# Nanobody mutations against the helices of FliT

An aspartate sits on a helix of the gammaproteobacterial flagellar protein FliT, about one turn from a methionine and a leucine, placing a negative charge right beside hydrophobic side chains. FliT was the target for the nanobody variants below, each compared with the best design up to that point, which I call the baseline. Every structure and effect described here came from computational prediction, and none was measured.

Target sequence: MTLSWSVQLQQQRDDIEMLLQTEAYPIELFAELWQTYQQSLESCCSESTDPADLESILADNLQWVTLIVQQVSSEKDAVAAKVLQLQKGKRAQQSYGDNN

Starting nanobody: EVQLVESGGGLVQPGGSLRLSCAASRFTFSESKMYWVRQAPGKGLEWVSEIKQDGTPILYPDSVKGRFTISRDNAKNTLYLQMNSLRPEDTAVYYCAAAVTSYDSIGNLNASLYRGQGTLVTVSS

A model of the two together, with the target as the first chain:
């Protein structure tokens, strides 16, 4: 593994983290940065010739990926829950107004 | 190394207007998506607007819709933000940002995010 992959992957992780800390970040920008990071990680792993380097690369990066996926998934769930709550309140109001 | 330099900030009264500029160099400006991001005192970063390579604006958060306009001049390597009907809550350091894409040595697309040093906009009577 060359030093250039380690630096590139770290920069890509830093960019994604900075994006996720901002309010109302562009979803398409996140998707682009995420796809590019995944391609870089795959290339880094396929070019690795040292099993110890590969294990270290995977340990650091996959742990980080798990945390990011959980964060993004939780944010989407929170938005979905808010939309569902509004729909439930609207149905209850319609029930009272229609014939009760 | 990518260079982004913002200018045009200053003190303005509520209801006033300002035009921010971002001079870009050391990358192919016409091939990059460009953004304005701001940070109010004591607050986190907020994405203000986005503009595609061909000049199509694609993001205006509710807080600035109808008041701010993003534009670019690819011949001059310059990004602009026209801010009208300014409010005290628009007070912030405004940063220009670039999503710079390149192909690595094996032909894979790479994207990186760069940000300038910012220009201060103060809206106060």

Numbering runs sequentially along each chain and follows no antibody scheme. All mutations are in the nanobody, and FliT residues are marked as the target's.

## The CDR1 and CDR2 face and the CDR3 loop

The first variant combined Tyr35→Trp + Glu50→Met + Ile106→Gln + Leu109→Tyr, spanning all three CDRs. The starting nanobody could not be placed reliably on FliT, so its residues had no assignable contacts. The combination was predicted to be deleterious. Its placement was also uncertain, leaving no structural explanation.

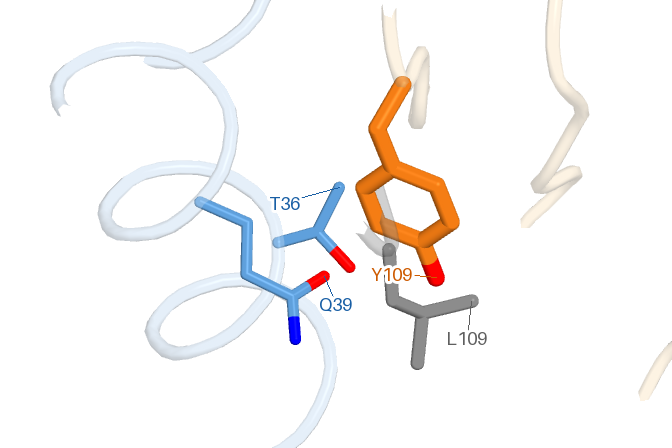
Leu109→Tyr near target Thr36 and Gln39, with the old binder laid onto the new pose; in close-ups the old side chain is gray, the new one orange and target residues blue. These views use one predicted model apiece and draw its polar contacts as dashes; the text follows the consensus of the predictions, so the two can differ.

Lys33→Val + Tyr35→Asn + Leu59→Ile + Asp104→Lys removed a positive charge from CDR1 and reversed a negative one in CDR3. The predicted effect was deleterious. No dependable binding mode emerged to show which change mattered.

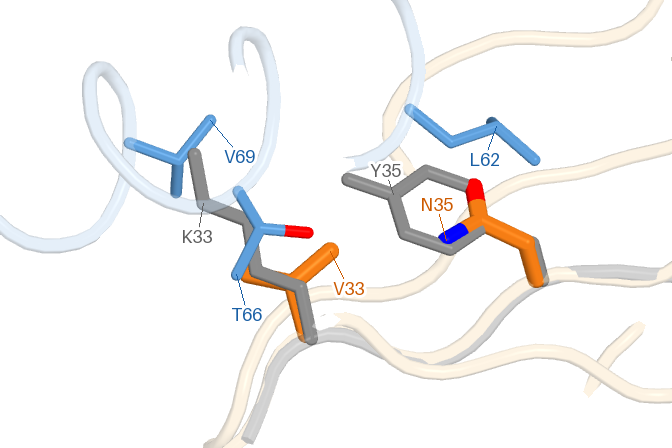
Lys33→Val and Tyr35→Asn near target Leu62, Thr66 and Val69, with the old binder laid onto the new pose.

Asn108→Phe replaced a small CDR3 amide with an aromatic ring, and was predicted to be neutral. The ring rested against target Gln39, but that contact apparently offered little, and the starting design remained the baseline.

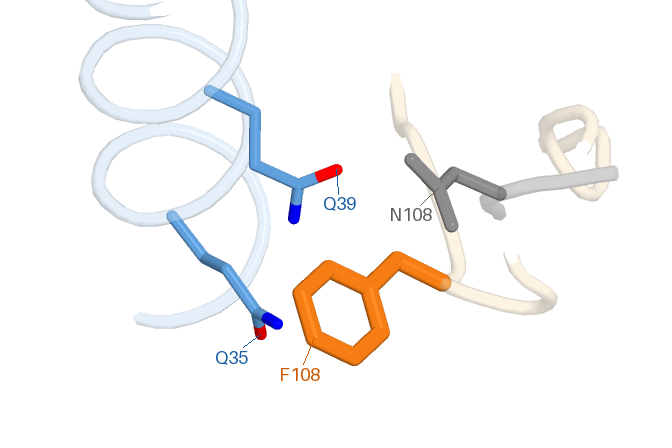
Asn108→Phe near target Gln35 and Gln39, with the old binder laid onto the new pose.

Lys33→Asn + Tyr35→Gln put uncharged amides at two CDR1 positions. The pair came out as deleterious in the prediction, with a pose too uncertain to say why.

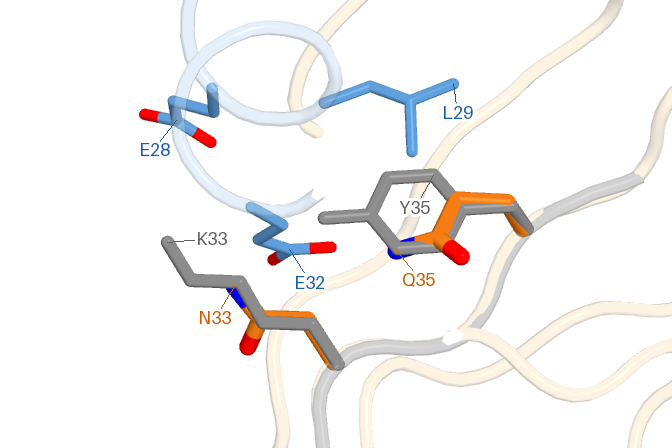
Lys33→Asn and Tyr35→Gln near target Glu28, Leu29 and Glu32, with the old binder laid onto the new pose.

Ser112→Arg + Leu113→Lys placed adjacent positive charges near the end of CDR3. This was predicted to be deleterious, and the complex stayed poorly defined. Although FliT is acidic overall, simply adding positive charge seemed insufficient.

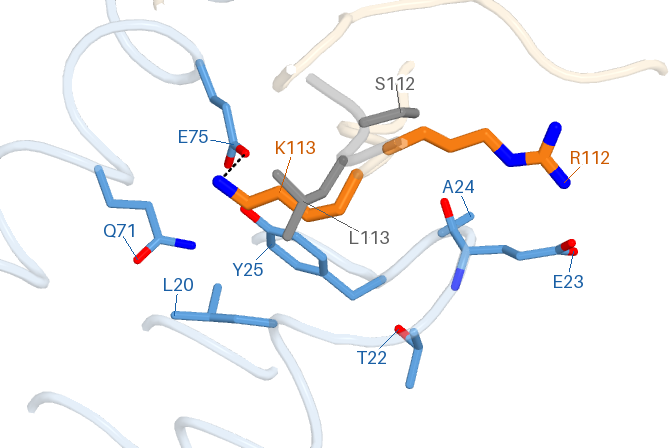
Ser112→Arg and Leu113→Lys near target Thr22, Glu23, Tyr25 and Glu75, with the old binder laid onto the new pose.

Leu109→Ser exchanged a hydrophobic CDR3 side chain for a small polar one. It was predicted to be beneficial and became the baseline. Ser109 only grazed target Thr36 and Gln39, so the gain may have come from removing bulk that hindered the loop's approach. The modelled complex was now clear enough to read, with CDR3 reaching target Asp15 and Thr36, and CDR1 lying over target Leu29.

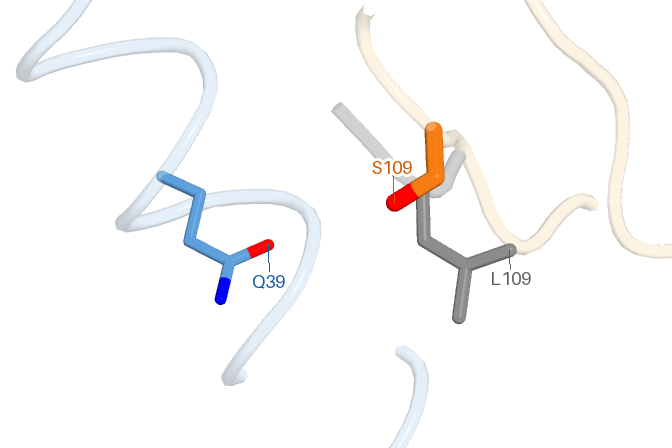
Leu109→Ser beside target Gln39.

## The patch around target Asp15 and Met18

Leu113→His altered a residue that lay against target Asp15 and Met18 and made a backbone hydrogen bond to that aspartate. The mutation was predicted to be strongly deleterious. The nanobody no longer had a reliable placement, perhaps because a flat, polar ring fitted poorly where leucine had met the methionine.

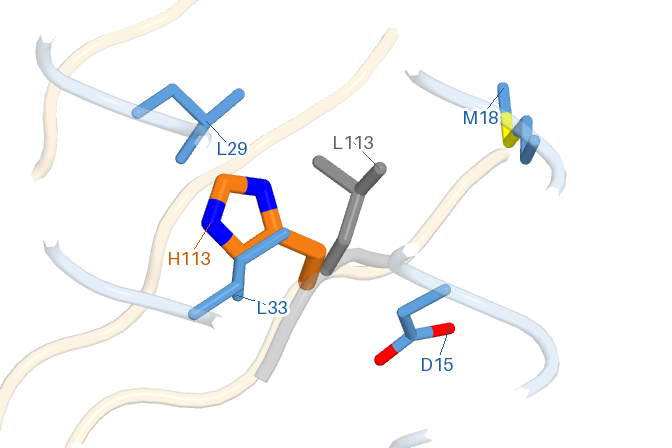
Leu113→His laid onto the earlier pose, among target Asp15, Met18, Leu29 and Leu33.

Leu113→Gly removed the same side chain altogether. Here too the predicted effect was strongly deleterious, and the pose became uncertain. Glycine can still form backbone hydrogen bonds, so lost packing or added loop flexibility was the likelier cause.

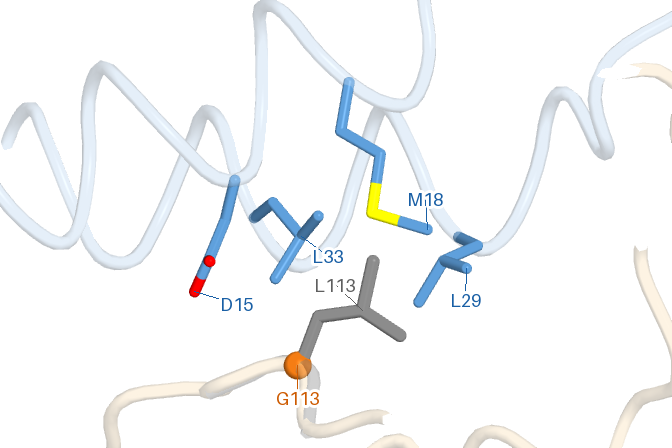
Leu113→Gly laid onto the earlier pose, among target Asp15, Met18, Leu29 and Leu33.

Tyr35→Glu + Leu113→His paired the histidine with a change to the CDR1 tyrosine, which had covered target Pro26 and Leu29. The variant was predicted to be strongly deleterious and gave no trustworthy complex. Histidine alone had already done that, so little could be learned about the glutamate.

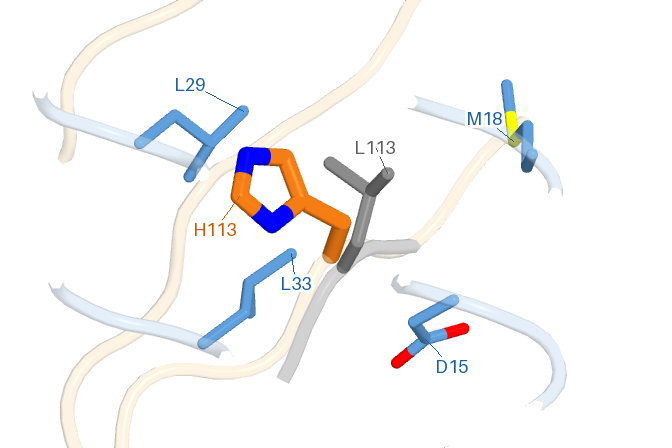
Leu113→His from the double mutant, laid onto the earlier pose near target Asp15, Met18, Leu29 and Leu33.

Asn108→Phe + Ser109→Ile + Ala111→Pro + Leu113→Ile changed the leucine along with three nearby residues. Asn108 had no consistent partner, Ser109 made only glancing contact, and Ala111 formed a backbone hydrogen bond to target Thr36. The prediction was strongly deleterious, with no settled pose. Proline restricts the backbone and isoleucine branches close to it, so several of these changes could have distorted the loop.

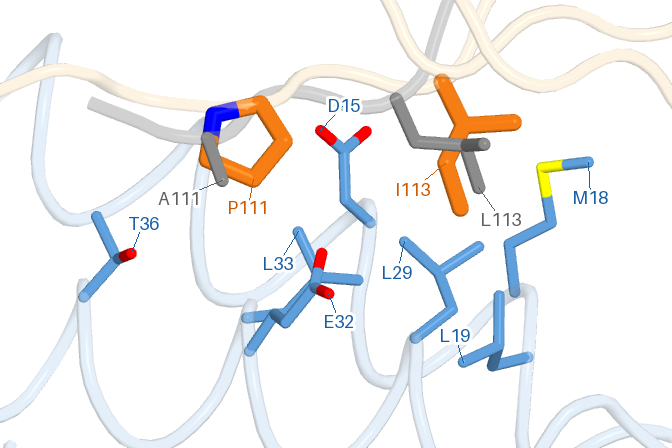
Leu113→Ile and Ala111→Pro near target Asp15, Met18, Glu32, Leu33 and Thr36.

Asn108→Leu + Leu113→Phe made the unengaged asparagine hydrophobic and enlarged the side chain facing target Asp15 and Met18. This pair was predicted to be deleterious, and its contacts could not be assigned. Hydrophobicity alone may not have sufficed at position 113, though the phenylalanine was not tested separately.

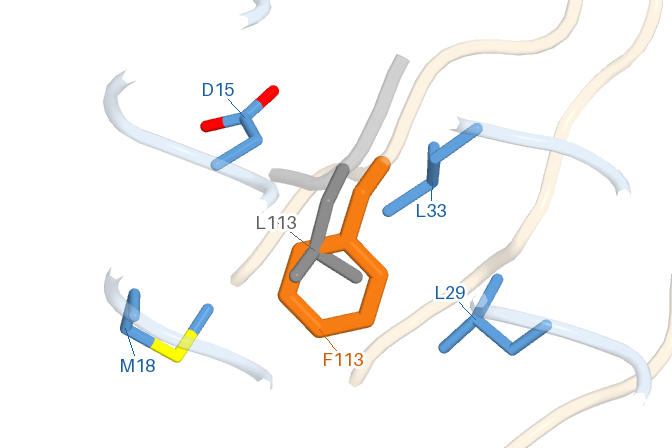
Leu113→Phe near target Asp15, Met18, Leu29 and Leu33.

## The helix face from target Leu29 to Thr36

Thr101→Arg lengthened a CDR3 residue that had made no persistent contact with FliT. It was predicted to be neutral and was not carried forward. Arg101 did form a salt bridge with target Glu32, but the cost of desolvating and ordering a flexible charged side chain may have cancelled the gain.

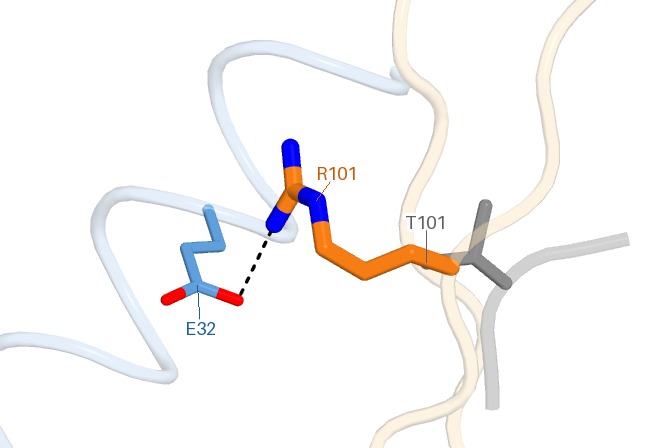
Thr101→Arg beside target Glu32.

Tyr35→Leu + Ala111→Leu shrank the residue over target Pro26 and Leu29 and enlarged the one whose backbone bonded to target Thr36. Together they were predicted to be strongly beneficial, and both joined Ser109 in the baseline.

Leu35 kept the contact with target Leu29. Leu111 settled against target Glu32 and Leu33, and its backbone hydrogen bond moved to target Gln11. Elsewhere, nanobody Lys52 gained a salt bridge with target Glu28, while framework Trp47 left target Thr22 and Leu29 to lie on target Met18 and hydrogen bond to the backbone of target Leu19. These shifts suggested that the whole nanobody had reseated on the hydrophobic surface, an effect that could not be credited to either leucine alone.

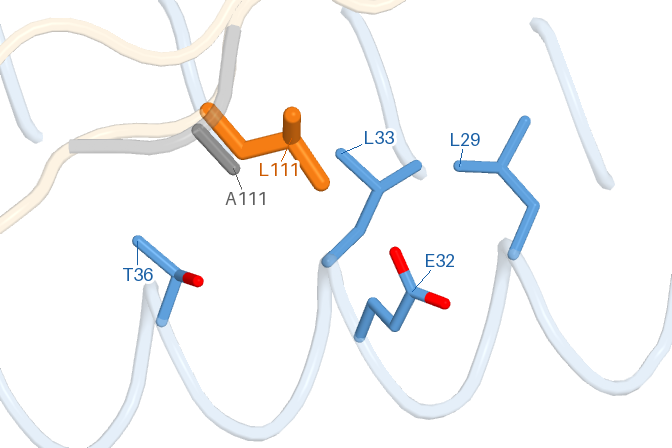
Ala111→Leu among target Leu29, Glu32, Leu33 and Thr36.

## CDR3 along the target's N-terminal helix

Lys33→Tyr + Ser109→Thr + Asn110→Thr + Leu113→Lys reached across the interface. Lys33 had formed a salt bridge with target Glu32, and Ser109 had brushed target Thr36. Asn110 had touched target Gln8 and hydrogen bonded to target Gln11 and Gln12, while Leu113 lay against target Asp15 and Leu33. The set was predicted to be strongly deleterious, and no reliable pose remained. Losing the salt bridge and putting a charge beside hydrophobic residues were both plausible causes.

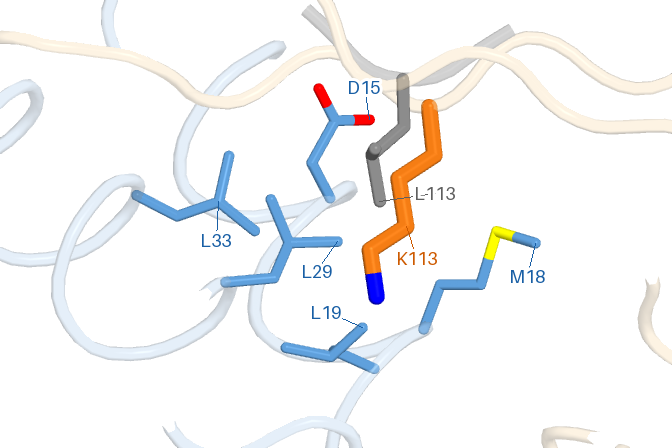
Leu113→Lys laid onto the earlier pose, near target Asp15, Met18, Leu19, Leu29 and Leu33.

Asp104→Phe + Asn108→Lys + Asn110→Tyr + Ser112→Arg stayed within CDR3. Asp104 and Asn108 had lacked stable partners, Asn110 had engaged the target glutamines, and Ser112 had hydrogen bonded to target Gln11. The predicted effect was beneficial, and all four mutations entered the baseline.

Phe104 now lay against target Trp5, Gln8 and Ser43, and Tyr110 against target Gln8 and Gln12. Arg112 kept the hydrogen bond to target Gln11, ran alongside that residue and formed a salt bridge with target Asp15. Lys108 only skimmed target Ser43 and Glu47. The Leu111 backbone bond switched back to target Thr36, while framework Leu45 lost target Met18 and Leu113 lost target Leu33. Broader aromatic packing and the new charge pair probably outweighed the losses, though no variant isolated their contributions.

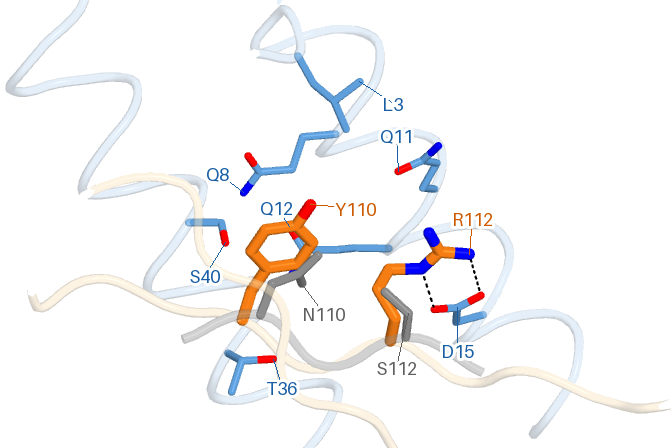
Asn110→Tyr and Ser112→Arg near target Gln8, Gln11, Gln12 and Asp15.

Arg112→Leu + Leu113→Met replaced both residues that engaged target Asp15, one through a salt bridge and the other through packing and a backbone bond. The pair was predicted to be deleterious. Met113 kept that backbone bond and the existing packing, and also reached target Leu29 and Leu33. Leu112 touched target Gln11 and Gln12, Leu45 regained target Met18, and Phe104 lost target Gln8. The extra hydrophobic contact may have failed to repay the loss of arginine's polar interactions.

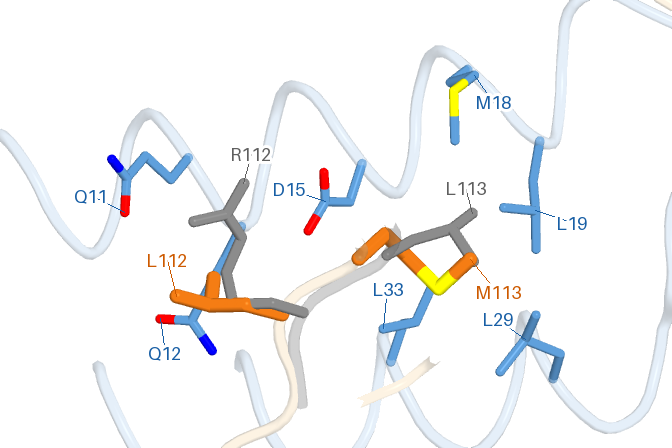
Arg112→Leu and Leu113→Met near target Gln11, Gln12, Asp15, Met18, Leu29 and Leu33.

Leu113→Asn put an amide of roughly similar shape in place of the leucine on target Asp15 and Met18. It was predicted to be strongly deleterious, leaving the nanobody without a dependable placement. Taken with histidine and glycine, this pointed to a need for nonpolar bulk here.

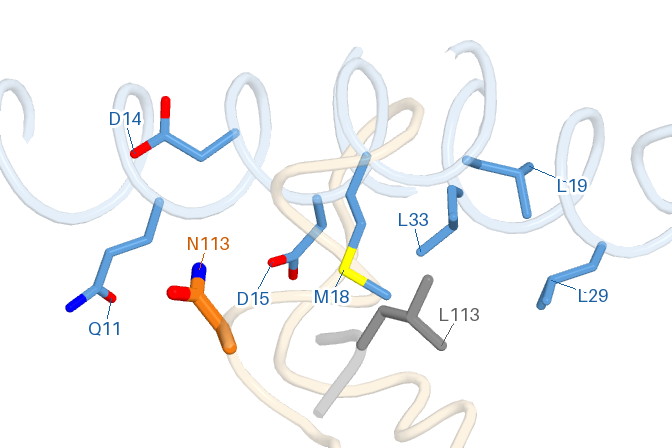
Leu113→Asn laid onto the earlier pose, near target Asp15, Met18, Leu19, Leu29 and Leu33.

Leu35→Tyr + Lys108→Asn + Tyr110→Val + Arg112→Ser restored three starting residues and shortened the side chain over target Gln8 and Gln12. Leu35 had touched target Leu29, Lys108 had sat at the rim, and Arg112 had engaged target Gln11 and Asp15. The combination was predicted to be deleterious.

Tyr35 and Val110 kept their predecessors' partners, and Trp47 gained target Leu29. Asn108 even touched target Trp5 and hydrogen bonded to target Ser43 and Glu47. However, Ser112 hardly reached target Asp15, Phe104 lost target Ser43, and Leu111 lost its backbone bond to target Thr36. The missing salt bridge was again a reasonable suspect, though not the only one.

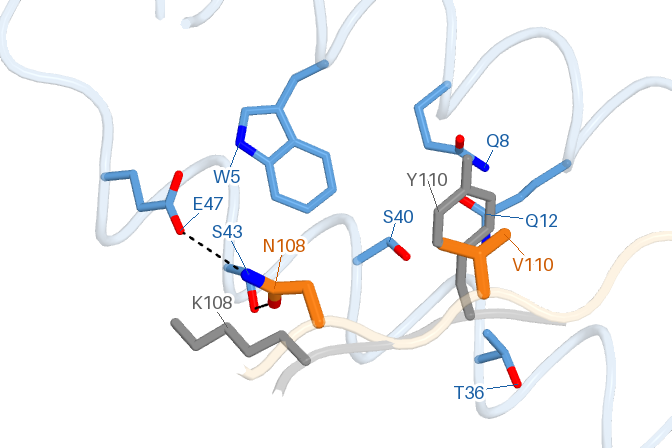
Tyr110→Val and Lys108→Asn near target Trp5, Gln8, Gln12, Ser43 and Glu47.

## The interface as a whole

The best design carried Tyr35→Leu + Asp104→Phe + Asn108→Lys + Leu109→Ser + Asn110→Tyr + Ala111→Leu + Ser112→Arg. It ranked far above the start in the predictions, and its modelled interface was moderately confident.

Best design: EVQLVESGGGLVQPGGSLRLSCAASRFTFSESKMLWVRQAPGKGLEWVSEIKQDGTPILYPDSVKGRFTISRDNAKNTLYLQMNSLRPEDTAVYYCAAAVTSYFSIGKSYLRLYRGQGTLVTVSS

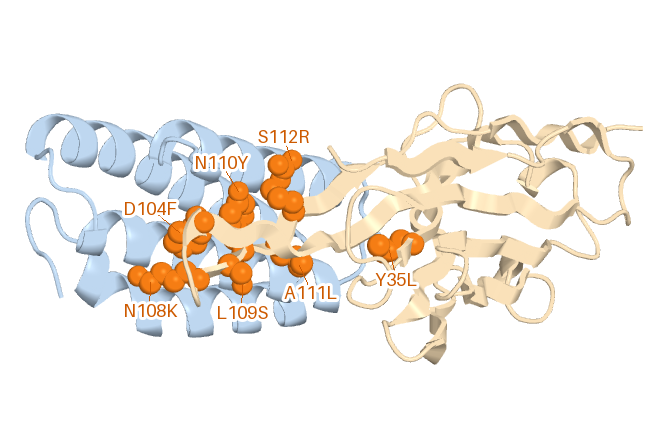
The whole final complex, with FliT in pale blue, the nanobody in pale orange and side chains that differ from the start as orange spheres.

The predictions favored a CDR3 that matched FliT's mix of charge and hydrophobic surface. At its center were Leu111 against target Glu32, Leu33 and Thr36, Arg112 paired with target Gln11 and Asp15, and Leu113 against target Asp15 and Met18. Aromatic residues at 104 and 110 covered target Trp5 and the nearby glutamines, and a small serine was preferred to leucine at 109. Single mutations supported the choices at 109 and 113, while the others rested on combinations.

Outside CDR3, the favored design placed Lys33 against target Glu32 and Leu35 on target Leu29. The framework supplied further packing, untested by mutation: Trp47 on target Met18, Leu19, Tyr25 and Pro26, Leu45 on target Thr22, and Tyr60 on target Pro26.

The predictions argued most clearly against a polar residue or glycine at 113, and every variant that replaced this leucine fared worse. Combinations that removed Lys33 or Arg112 were also disfavored. An extra contact from position 101 or 108 brought no predicted gain by itself, so the models favored preserving the central leucines and both salt bridges over adding contacts around them.